# Tuning a minibinder for a Lachnospiraceae class I SAM-dependent methyltransferase

Target methyltransferase: MREKTNYGNWDGKGSLLDIGCGAAALTVRCAKAFPEAEITAIDYWGAEWNYAKEQCEKNARAEGVADRISFQKGDAAKMEFADGTFDAAVSNLVFHEVRSAKDKRDVVKEALRVVKKGGVFSFQDMFSQKALYGDMDQFLRELREEGISEVHYIGNLEKKLDFIPGFVTTPWMISGMGILYGKK

Starting binder, 67 residues: EEEEEEESKKAIVKLTILTVLVVAEELSEENAVSAIRPFLKYFSNNHDPSVAEAAEEALREVIEEFQ

Modelled complex:
Amino acid sequence: MREKTNYGNWDGKGSLLDIGCGAAALTVRCAKAFPEAEITAIDYWGAEWNYAKEQCEKNARAEGVADRISFQKGDAAKMEFADGTFDAAVSNLVFHEVRSAKDKRDVVKEALRVVKKGGVFSFQDMFSQKALYGDMDQFLRELREEGISEVHYIGNLEKKLDFIPGFVTTPWMISGMGILYGKK
Amino acid sequence: EEEEEEESKKAIVKLTILTVLVVAEELSEENAVSAIRPFLKYFSNNHDPSVAEAAEEALREVIEEFQ
Repeated sequence: MREKTNYGNWDGKGSLLDIGCGAAALTVRCAKAFPEAEITAIDYWGAEWNYAKEQCEKNARAEGVADRISFQKGDAAKMEFADGTFDAAVSNLVFHEVRSAKDKRDVVKEALRVVKKGGVFSFQDMFSQKALYGDMDQFLRELREEGISEVHYIGNLEKKLDFIPGFVTTPWMISGMGILYGKK
Repeated sequence: EEEEEEESKKAIVKLTILTVLVVAEELSEENAVSAIRPFLKYFSNNHDPSVAEAAEEALREVIEEFQ
């Protein structure tokens, strides 16, 4: 019986979540790269969240992709989505700033919670900073033990990208950059 | 089944390329697409030919769309 209860392989159609979308730069790029995707984009945005949301919507309209993007205020540490809601999730330099979570690994697990089994993800953050994430080899093993079917990690990304000048590798902003990606 | 697995690998790689591209653009890198090419060699050297192929295809698509 092919009920599709075990997992879905994401083909660029269906639902994508952008966690911590800011001014929607990554959101818009994803909408253009996956023209059949429906995108949900969340951010906390702070006290002026309604204005910030409207600016995201204006940016998406200016780029011609607004009809496939839904912007919502949300907290990455406690999202109001059911388990397995999305076919895919992305996040760019957001998790380290989630103040409501002391352990940023919990924010990663919350992001993975809302991804469907067989769904895909790609998160960029300062994963190599042990103060934020501890030992990443151990964290990867923990994720695999908890049932993530495929997880890969590229650490110290700023040392692999020649376009980041030494003067911007100051402290926490660029230091210890990494990408955690795979399939749930 | 094999086709679905290949599409997922391509999608993962494409999402990953986009996250790096946005960082290059936010740091005002003049040619962000070209600046991320060394990162893509990292994918090509990871010993999974399907990942390397997906990375090259994803890069071509990004270049065509954002050039």

The binder's first helix lies across a largely hydrophobic site that includes target Trp10, Leu26, Phe34 and Val90, with Arg29 alongside. Its second helix meets target Ile154, Leu157 and Leu161, and its third reaches Lys32.

All structures and binding effects here are computed, not measured in a laboratory. Each design is compared with the parent sequence, the best so far, and every change is to the binder.

## Ser8 to Asn, Phe39 to Tyr

What happens when both side chains grow a little?

Prediction: The design ranks worse and cannot be placed reliably. In the parent, Ser8 hydrogen-bonds to the backbone of target Trp10, while Phe39 rests against target Ile154, Leu157, Leu161 and Ile179, a patch that may not welcome a hydroxyl.

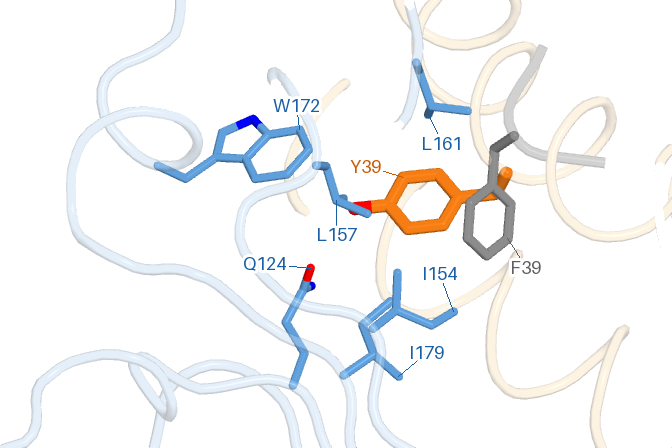
Phe39 to Tyr, old side chain gray and new orange, with target residues including Ile154, Leu157 and Leu161 in blue. Throughout, dashed lines are the polar contacts of just the one model drawn; a bond that most other predictions lack is treated as absent in the text.

## Leu15 to Phe, Val20 to Phe

How do two aromatic rings fare in the first helix?

Prediction: They are predicted to weaken binding greatly, leaving the pose uncertain. Leu15 nestles among target Trp10, Leu16, Phe34 and Val90, while Val20 only grazes the target. Either ring may be too bulky.

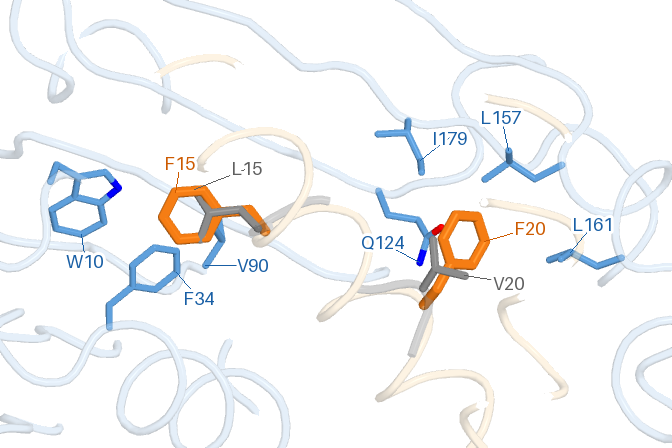
Leu15 to Phe and Val20 to Phe, with target Trp10, Phe34 and Leu157.

## Val20 to Pro, Glu65 to Ser

What do a mid-helix proline and a near-terminal serine do?

Prediction: The calculation strongly disfavors them and finds no dependable pose. Proline could distort the main contact helix, and serine may not reach target Lys32 as Glu65 does.

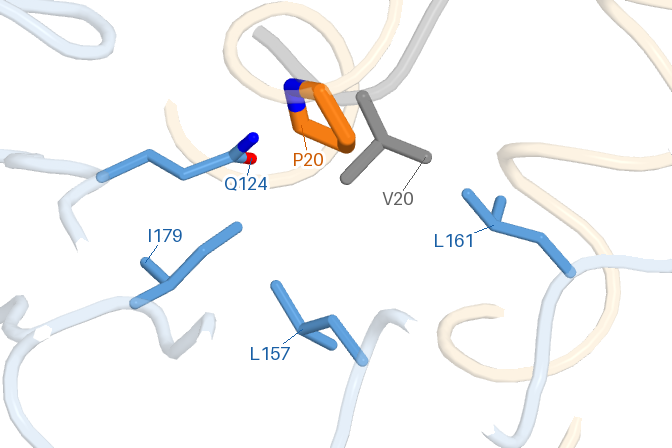
Val20 to Pro, near target Gln124, Leu157 and Leu161.

## Leu18 to Ala, Leu21 to Lys

What if one first-helix leucine shrinks and another becomes charged?

Prediction: This design ranks far worse, with its placement unresolved. Alanine probably gives up Leu18's contact with target Arg29 and Cys30, and Lys21 could repel that arginine.

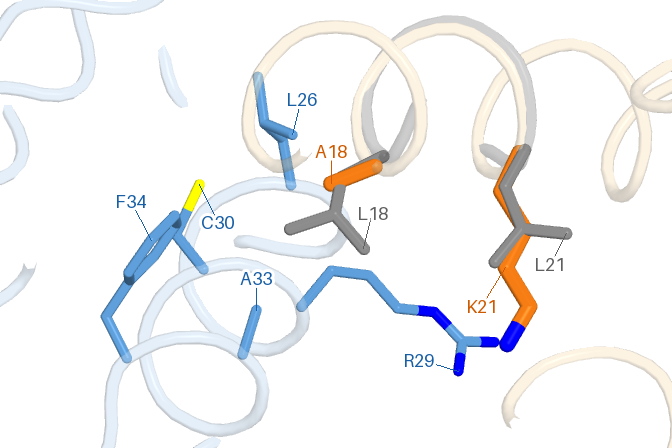
Leu18 to Ala and Leu21 to Lys, beside target Arg29 and Cys30.

## Leu15 to Val, Glu25 to Lys

How does a shorter side chain combine with a charge reversal?

Prediction: Binding is predicted to be much weaker, and no clear pose emerges. Valine may underfill Leu15's hydrophobic pocket, while lysine cannot replace Glu25's salt bridge to target Arg29.

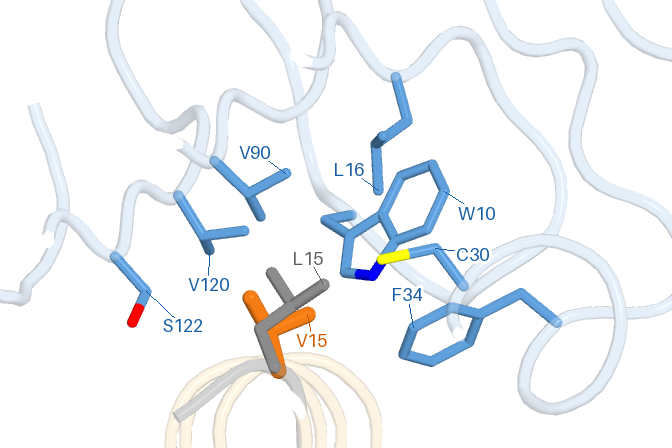
Leu15 to Val, among target Trp10, Leu16, Phe34 and Val90.

## Ala24 to Glu, Glu65 to Ala

What if an alanine and a glutamate trade places?

Prediction: The swap is heavily disfavored by the calculation, and its contacts are uncertain. Ala24 touches target Phe163, plausibly a poor neighbor for a charge, and trimming Glu65 may cost its contact with target Lys32.

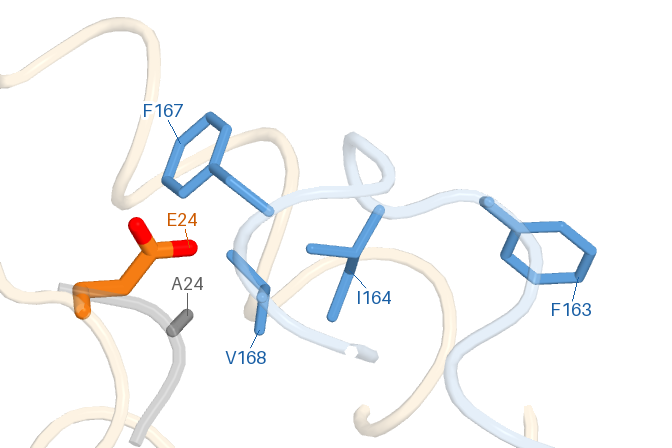
Ala24 to Glu, near target Phe163, Ile164 and Phe167.

## Ser8 to Asn, Thr19 to Tyr

What follows from enlarging two small polar residues in the first helix?

Prediction: The design ranks far worse and lacks a trustworthy pose. Thr19 lies against target Leu26, where tyrosine may not fit. Asn8 could also disturb the hydrogen bond to target Trp10.

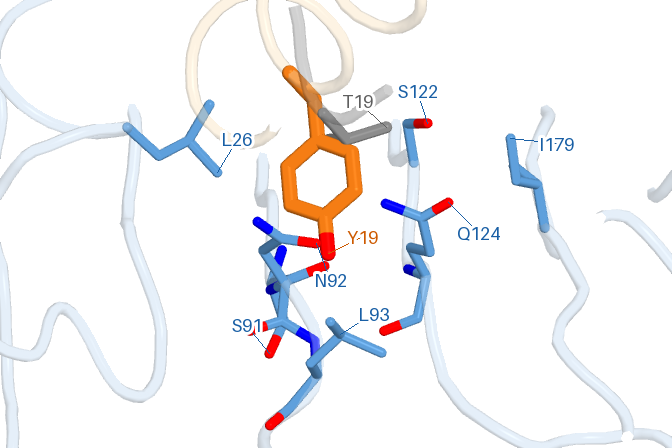
Thr19 to Tyr, laid onto the parent's pose, with target Leu26, Asn92 and Gln124.

## Leu21 to Asn, Glu29 to Asp

What happens when a first-helix leucine turns polar and an acidic loop residue shortens?

Prediction: The pair is predicted to weaken binding sharply, and the binder's position on the target becomes uncertain. In the parent, Leu21 makes only slight contact with target Arg29, and binder Glu29 has no lasting contact with the target, so the contacts do not explain so large a drop. Asparagine suits a helix less well than leucine and may unsettle the binder's own fold, though the two changes are not separated.

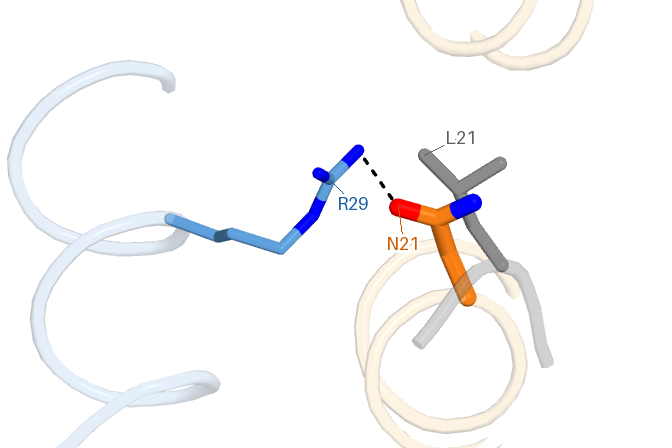
Leu21 to Asn, near target Arg29.

## Ala11 to Asn, Thr19 to Leu

What about making one position more polar and another less so?

Prediction: The modelled interface improves greatly, and this becomes the parent sequence. Asn11 keeps alanine's contact with target Trp10, adds a hydrogen bond to its backbone and reaches Phe34.

Leu19 retains threonine's contact with target Leu26 and backbone hydrogen bond to Gln124. It also fits against target Asn92, Ser122, Phe123 and Gln124, gaining a backbone hydrogen bond to Asn92. Leucine seems to fill spare room without tyrosine's bulk, though neither change is tested alone. Binder Glu5 loses its salt bridge to target Lys183.

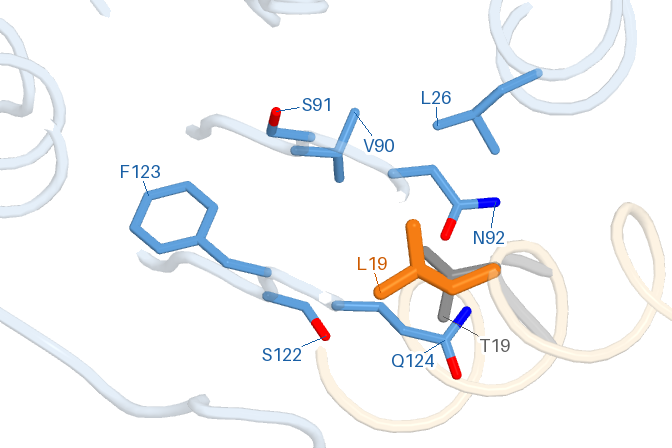
Thr19 to Leu, among target Leu26, Asn92, Ser122, Phe123 and Gln124.

## Glu1 to Ser, Glu25 to Pro

What is the effect of removing two negative charges?

Prediction: The modelled interface deteriorates sharply. Glu1 has little contact to lose, but Pro25 only brushes target Arg29, forfeiting the salt bridge. Binder Leu19 also loses its hydrogen bond to target Asn92, perhaps because proline shifts the helix.

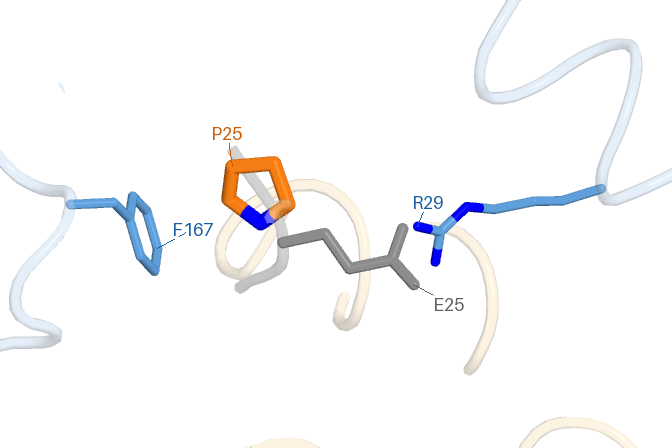
Glu25 to Pro, with target Arg29 and Phe167.

## Lys9 to Trp, Val22 to Thr

How does the first helix respond to a large ring and a hydroxyl?

Prediction: The pair is predicted to strengthen binding, and both changes carry forward. Lys9 has no lasting contact, whereas Trp9 lies against target Glu150, Tyr181 and Lys183. Thr22 keeps valine's contact with target Leu26 but loses Ala25. The ring's broad surface may explain the gain, although the effects are not separated.

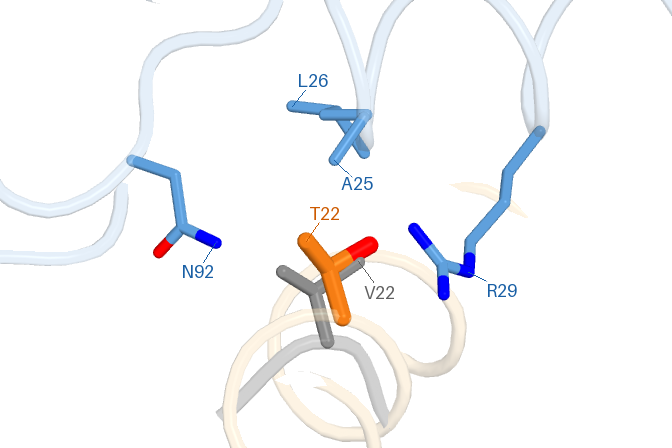
Val22 to Thr, beside target Ala25 and Leu26.

## Thr16 to Ser, Glu65 to Leu

What if position 16 loses a methyl group and position 65 its charge?

Prediction: The ranking is about the same, so the parent stays. Ser16 preserves threonine's hydrogen bond to target Ser122 and contact with Ile179, suggesting the methyl is dispensable. Position 65 trades target Lys32 for Ala33.

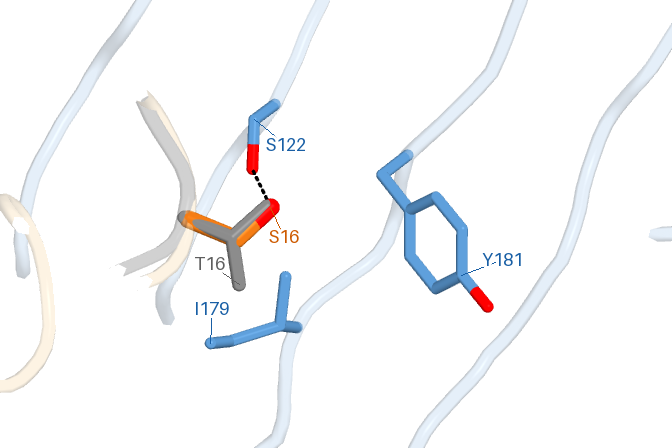
Thr16 to Ser, with target Ser122, Ile179 and Tyr181.

## Glu29 to Tyr, Pro38 to Val

What comes of changing a loop and the second helix?

Prediction: Modelled binding is essentially unchanged, and neither change is kept. Position 29 remains out of steady contact, while Val38 newly reaches target Lys160 and Leu161. The loss of binder Glu25's salt bridge may offset this.

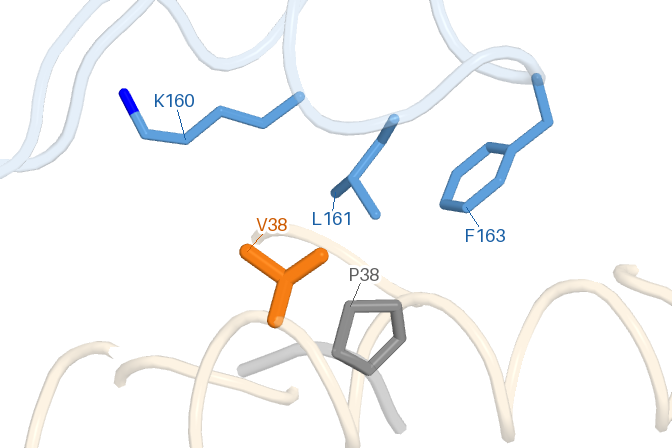
Pro38 to Val, near target Lys160, Leu161 and Phe163.

## Leu15 to Met, Thr16 to Ser

How do two adjacent, conservative changes compare?

Prediction: They rank about level with the parent, which is retained. Met15 keeps target Phe34 and Val90 but exchanges Trp10 and Leu16 for Val120, Phe121 and Ser122, apparently an even trade. Ser16 maintains its hydrogen bond.

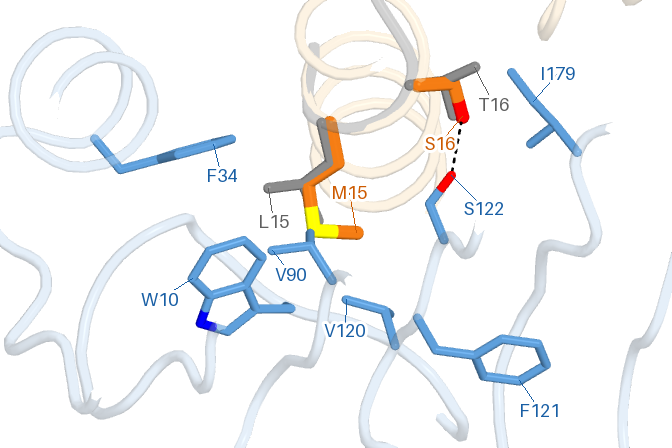
Leu15 to Met and Thr16 to Ser, with target Phe34, Val90 and Ser122.

## Thr16 to Ser, Ala24 to Lys

What if that serine comes with a lysine late in the first helix?

Prediction: The design ranks worse. Ser16 holds threonine's contacts, and Lys24 skims target Phe163, where Ala24 now has no steady contact. Binder Glu25 and Phe66 lose their interactions with target Arg29. Since serine is tolerated in other pairings, lysine is the likelier cause.

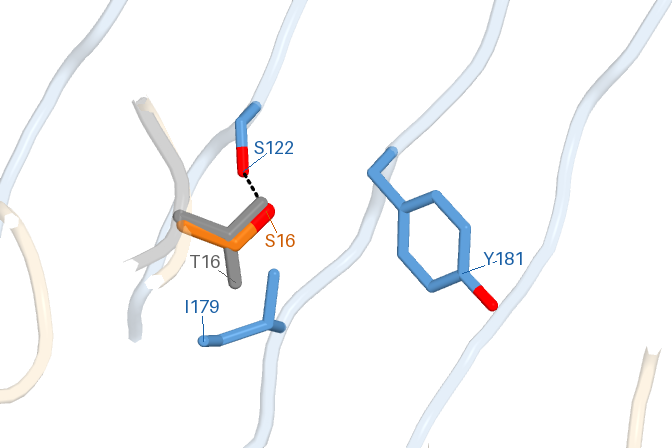
Thr16 to Ser, beside target Ser122 and Ile179.

## Asn11 to Met, Ala35 to Ser

How do methionine in the first helix and serine in the second fare?

Prediction: This design is predicted to bind far more weakly. Met11 still touches target Trp10 and Phe34, but the hydrogen bonds from binder positions 8 and 11 to Trp10's backbone both vanish. Ser35 loses alanine's contact with target Phe163. Either change could contribute.

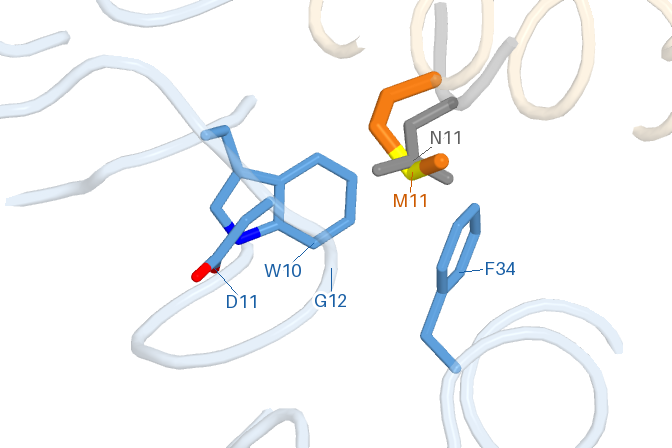
Asn11 to Met, with target Trp10 and Phe34.

## What does this target want from a binder?

The best design combines Ala11 to Asn, Thr19 to Leu, Lys9 to Trp and Val22 to Thr. It ranks far better than the start, with a confidently predicted interface.

Final binder: EEEEEEESWKNIVKLTILLVLTVAEELSEENAVSAIRPFLKYFSNNHDPSVAEAAEEALREVIEEFQ

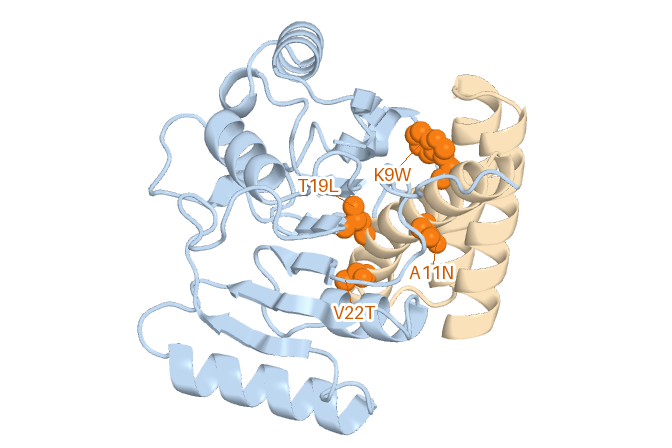
The final complex, target pale blue and binder pale orange, with changed side chains as orange spheres.

The predictions favor a first helix with aliphatic side chains at its center: Leu or Met at 15, and Leu at 18 and 19. Around them they favor hydrogen bonding, with Ser8 and Asn11 facing the backbone of target Trp10, and Thr or Ser at 16 facing target Ser122. Toward the ends, Trp9 covers target Tyr181 and binder Glu25 pairs with target Arg29. On the second helix, Phe39 meets the target's hydrophobic patch around Leu157.

Because every change comes paired, the cautions are inferences. The calculations disfavor designs with aromatic rings at 15, 19 or 20, smaller residues at 15 or 18, proline in the first helix, a polar residue at 21, a charge at 24, lysine near target Arg29, or lost hydrogen bonds to target Trp10.